The binder covers a largely helical patch on the Retrotransposon Copia-like N-terminal domain-containing protein from Solanaceae. Small polar residues and a lysine lie at one end, isoleucine and histidines fill the middle, and a glutamate and another lysine sit beside hydrophobic side chains at the far end.

The target sequence is: MSNLSKLEFVALDVTGKNYLSWVLNAEIHLAAKGFDATITQGNEASSQDKAKTMIFIHHHLDEGLKIEYLTVKDSLELWTDLKERYDHLKATMLPTARYE

The starting design, a 93-residue minibinder that lays its strands against this patch, is: MKELKELSKKEIKKNEKLIEKAAKKLIKKELGKDVEELEIDWDSVVARQDDKNLEVMGLISFDGNAYWIMTIIDKKTGKLKEKAYINQLPKDN

All structures and binding effects here are computed predictions, with no experimental measurements behind them. Each mutant is built from the best design so far, the incumbent, and compared with it. Replacements always refer to the binder.

What does R48Q do on strand 2? The mutant is predicted to bind better and becomes the incumbent. Binder Arg48 forms a salt bridge with target Glu63, but also sits near the positive target Lys66. Glutamine still packs against target His59 and hydrogen-bonds to Glu63, so it plausibly keeps a useful partner while shedding the repulsion.

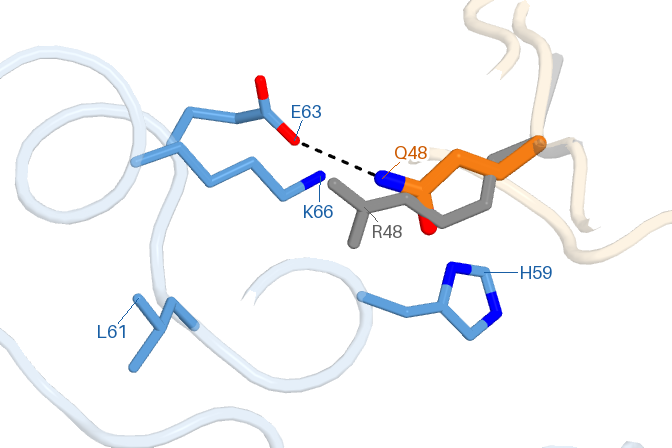
R48Q, with the old side chain in gray, the new one in orange, and target His59, Leu61, Glu63 and Lys66 in blue. In every panel, a dashed line is a polar contact in that particular model; the text goes by what most predictions agree on, which may be fewer bonds.

How do Q48M, E55D and L59T fare together? Predicted affinity decreases sharply, and the binder cannot be placed reliably. Methionine cannot reproduce the hydrogen bond to target Glu63. On strand 3, aspartate shortens the reach toward target Lys66, and threonine offers less hydrophobic surface to target Lys52 and Ile55. Any of these could contribute.

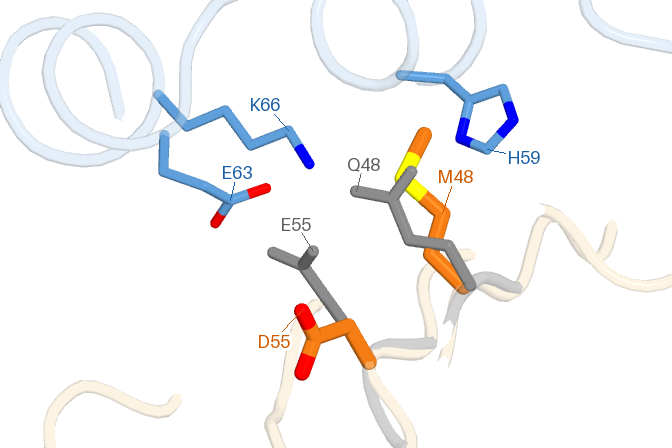
Q48M and E55D laid onto the earlier pose, beside target His59, Glu63 and Lys66.

What happens with K83R, in a loop? This replacement is expected to enhance affinity, and it is carried forward. The incumbent's Lys83 has no lasting contact, whereas arginine packs against target Glu63 and Ile67 and forms a salt bridge with Glu63. Its longer reach and broad charged tip seem to outweigh the cost of approaching target Lys66.

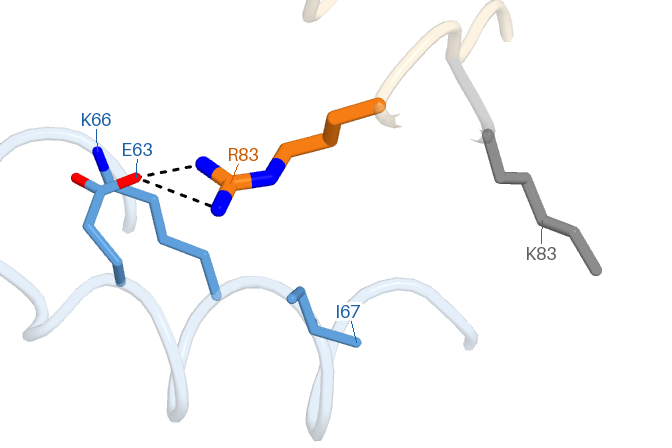
K83R with target Glu63, Lys66 and Ile67.

And if L4Y, E55G and R83E are combined? The mutant is predicted to bind far worse, with no dependable model of the complex. Binder Leu4, on strand 1, normally rests against target Glu63. Glycine removes the side chain that pairs with target Lys66, and Glu83 would bring a negative charge toward Glu63. Disrupted charge pairing is a reasonable suspect, though no replacement is isolated.

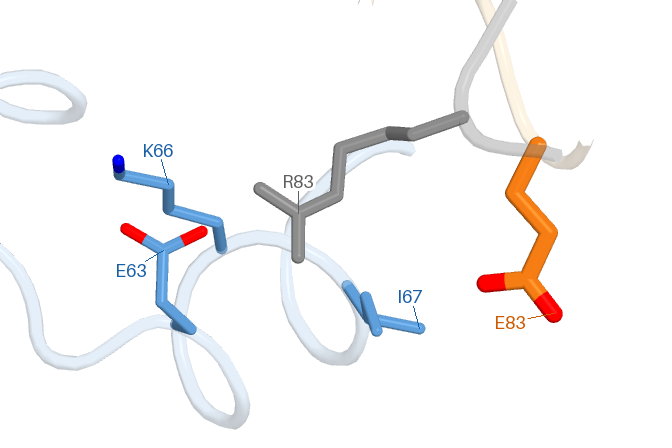
R83E laid onto the earlier pose, near target Glu63, Lys66 and Ile67.

What comes of V46A, A47M and L59V? The trio underperforms in silico. On strand 2, binder position 46 still packs against target His59, and position 47 still only grazes it. The clearer change is at binder Leu59, which nestles against target Gln48, Lys52 and Ile55, while the shorter valine only skims the surface. Looser packing may explain the loss.

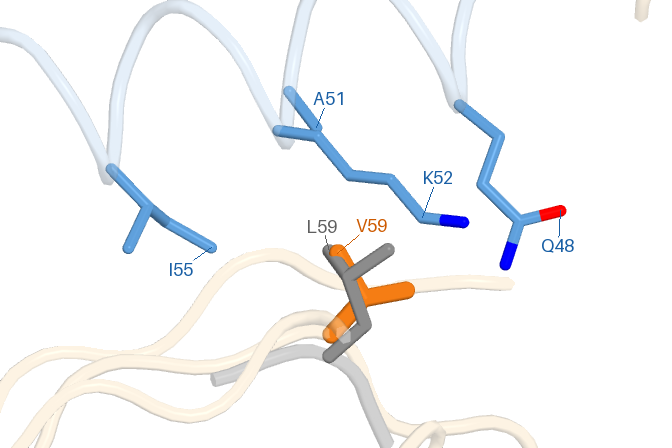
L59V with target Gln48, Ala51, Lys52 and Ile55.

How does the charge reversal E6K play out on strand 1? Predicted affinity is essentially unchanged, so the incumbent stays. Either side chain lies against target His59, while the hydrogen bond moves from His59 to target His60. It looks like an even trade.

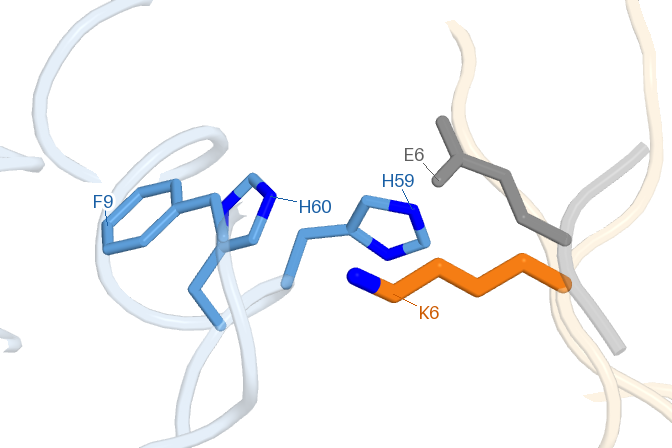
E6K with target Phe9, His59 and His60.

What about D41E, which lengthens a loop side chain by one carbon? It is expected to reduce affinity. Binder Asp41 hydrogen-bonds to target Gln48 and forms a salt bridge with target Lys52, but in this model glutamate holds neither. Binder Met57 also loses its packing against target Ile55. Since the charge is the same, geometry is the likelier cause.

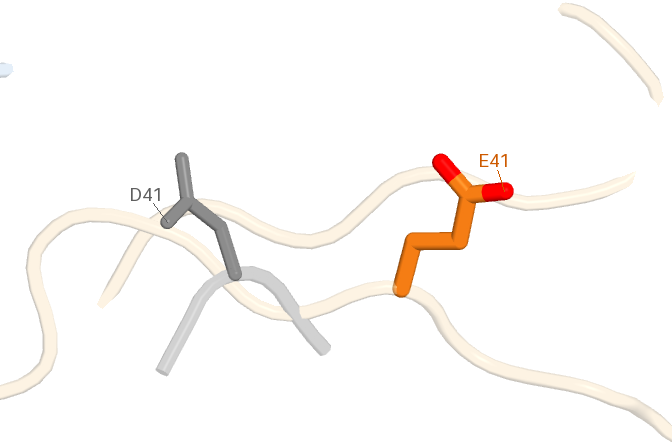
D41E, with the old binder laid onto the new pose and no target residue close enough to draw.

What if D41E comes with L4V and M70H? Predicted affinity decreases steeply. Here Glu41 keeps the aspartate's partners, so the longer side chain can fit in some settings. Binder Val4, however, loses touch with target Glu63. On strand 4, His70 retains target Lys66 and Leu70 but gives up target His58, perhaps because a rigid polar ring adapts less readily than methionine. The separate effects remain unresolved.

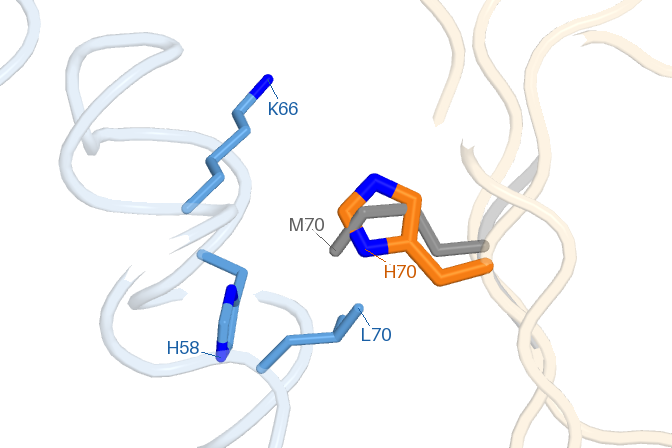
M70H with target His58, Lys66 and Leu70.

What is the effect of D92N, in the loop near the binder's C-terminus? The mutant is predicted to bind worse. Asp92 sits against target Ser46 and Ser47, hydrogen-bonding to the backbone and side chain of Ser47. Asparagine is about the same size yet makes no persistent contact, suggesting that this spot prefers a carboxylate as its hydrogen-bond acceptor.

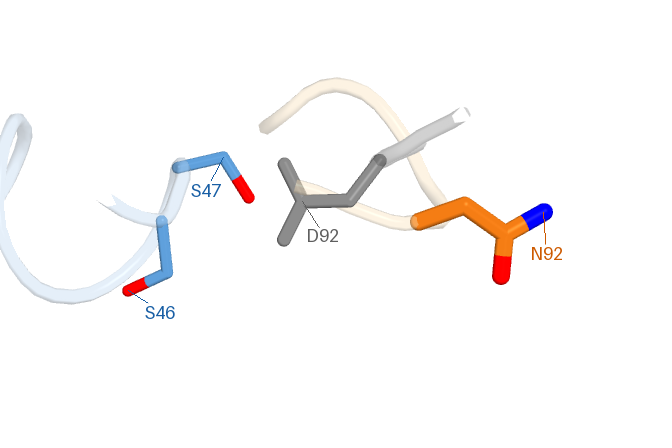
D92N with target Ser46 and Ser47.

How does strand 3 respond to G58L? The mutant underperforms badly in silico. Leucine, like glycine, only brushes target Ile55, but elsewhere binder Arg83 loses its salt bridge to target Glu63 and binder Leu59 leaves target Gln48. The added bulk may disturb the binder's own packing and shift its binding face.

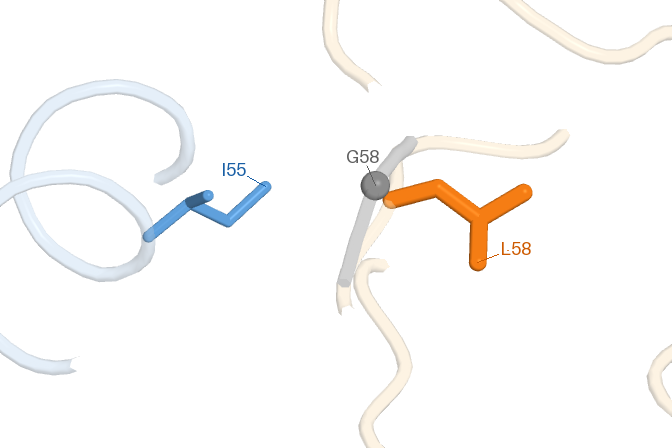
G58L beside target Ile55.

And G58D, at the same position? This too is predicted to bind far worse than the incumbent. Aspartate hardly reaches target Ile55, while binder Met70 loses target His58 and Lys66, and binder Leu59 again leaves target Gln48. With hydrophobic and charged replacements both faring poorly, a lack of room is the simplest inference.

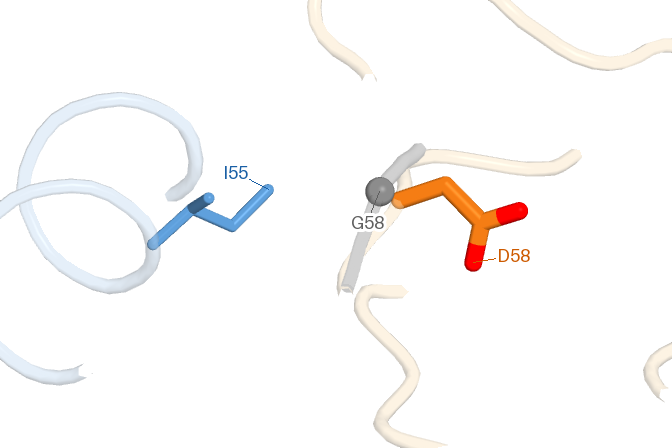
G58D beside target Ile55.

Where do M1Y, D41R and L59A lead? They are expected to reduce affinity greatly, and no trustworthy binding arrangement emerges. The incumbent's Met1 makes only glancing contact with target Glu63. Arginine would confront target Lys52 with a like charge, and alanine would strip away packing around target Ile55. Either could hurt, but this mutant cannot apportion the blame.

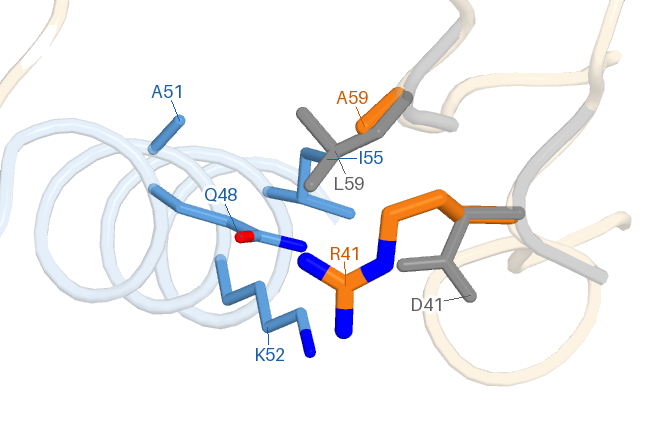
L59A and D41R laid onto the earlier pose, with target Gln48, Ala51, Lys52 and Ile55.

What does D92E do? Predicted affinity decreases. Glutamate preserves the charge, but it loses the hydrogen bonding to target Ser47 and only grazes that residue and target Ser46. Taken with D92N, this suggests that the site needs aspartate's short reach as well as its carboxylate.

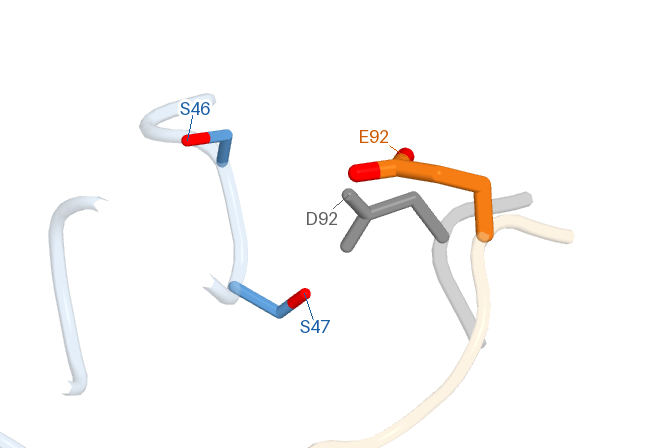
D92E with target Ser46 and Ser47.

How does an aromatic ring fare on strand 3, with E55Y? The mutant is predicted to bind much worse. Tyrosine packs against target Glu63 and removes a repulsion there, but sacrifices the salt bridge to target Lys66. Binder Tyr85 also loses its hydrogen bond to the backbone of target Leu70. The new packing apparently cannot repay those losses.

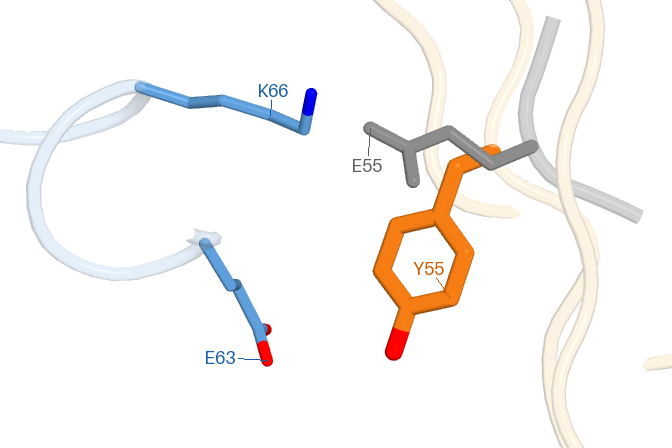
E55Y with target Glu63 and Lys66.

What happens when E3F, E6K and L80I arrive together? The mutant outperforms the incumbent in silico, and all three replacements are kept. In the binder's opening loop, Phe3 packs against target Glu63, where Glu3 had no stable contact. Binder Lys6 again hydrogen-bonds to target His60, while loop position 80 has no regular target partner before or after. Because E6K alone made little difference, the ring's packing is a tempting explanation, but it is not tested separately.

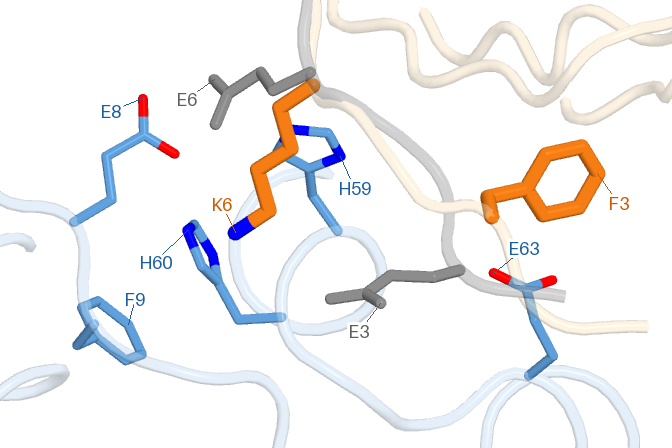
E6K and E3F with target Glu8, Phe9, His59, His60 and Glu63.

What follows from Q48E, E55R and D92S? Predicted affinity decreases by a wide margin. Binder Glu48 now pairs with target Lys66 and binder Arg55 with target Glu63, but each also lies near a like charge. Binder Ser92, meanwhile, loses the hydrogen bonding to target Ser47. New salt bridges evidently need not add up to a better interface, though the share of each replacement is unknown.

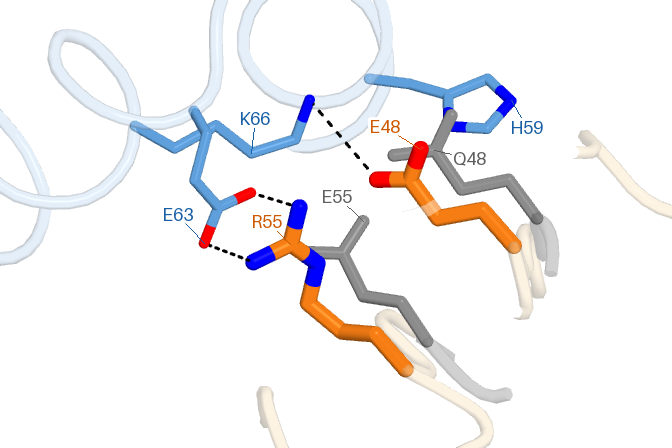
E55R and Q48E with target His59, Glu63 and Lys66.

How about M57I, on strand 3? The mutant is predicted to bind about as well, and methionine stays. Binder Met57 lies against target His58 and His59, while isoleucine covers target Ile55 and His58. The branched side chain seems to exchange one patch of packing for a comparable one.

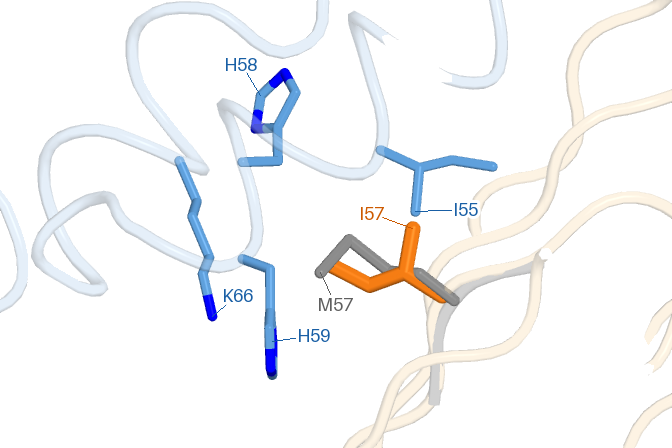
M57I with target Ile55, His58, His59 and Lys66.

What if K6E, I80L and R83K restore three starting residues? The combination is expected to reduce affinity substantially. Binder Glu6 trades its hydrogen bond to target His60 for bonds to target His59 and the backbone of target Leu7, and binder Leu80 has no steady partner. Binder Lys83 keeps target Ile67 but loses the salt bridge to target Glu63, and binder Gln48 stops hydrogen-bonding there too. A weaker hold on Glu63 would fit the earlier K83R result, without proving it the sole cause.

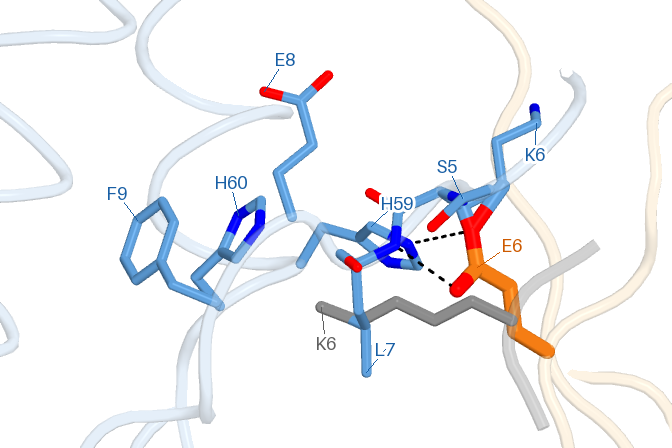
K6E with target Ser5, Lys6, Leu7, Glu8, Phe9, His59 and His60.

The best design overall carries E3F, E6K, R48Q, L80I and K83R, and is predicted to bind far better than the starting design, with a confidently modelled interface.

Its sequence is: MKFLKKLSKKEIKKNEKLIEKAAKKLIKKELGKDVEELEIDWDSVVAQQDDKNLEVMGLISFDGNAYWIMTIIDKKTGKIKERAYINQLPKDN

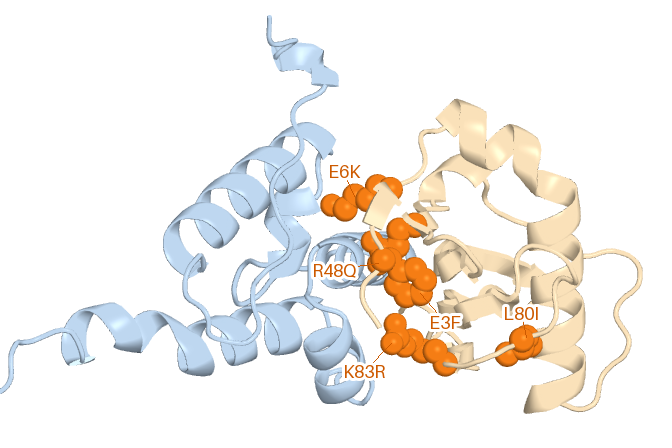
The final complex, with the target in pale blue, the binder in pale orange, and side chains that differ from the start as orange spheres.

So what does this target want from a binder? Across the middle, the predictions favor hydrophobic and aromatic side chains: binder Val46, Met57, Leu59, Trp68, Met70 and Tyr85 cover the surface around target Ile55, His58, His59 and Leu70. Binder position 57 tolerates isoleucine, and position 6 takes glutamate or lysine. Every mutant that shrinks Leu59 underperforms in silico, though always alongside other replacements.

Around target Glu63 and Lys66, the predictions favor a particular arrangement on the binder: neutral Gln48 and positive Arg83 for the glutamate, and negative Glu55 for the lysine, with Phe3 possibly adding useful packing. At the other end, they favor short acidic side chains, with binder Asp41 meeting target Gln48 and Lys52, and binder Asp92 meeting target Ser47. They argue against lengthening either aspartate, neutralizing Asp92, giving up the salt bridge from Glu55, or crowding the space at binder Gly58.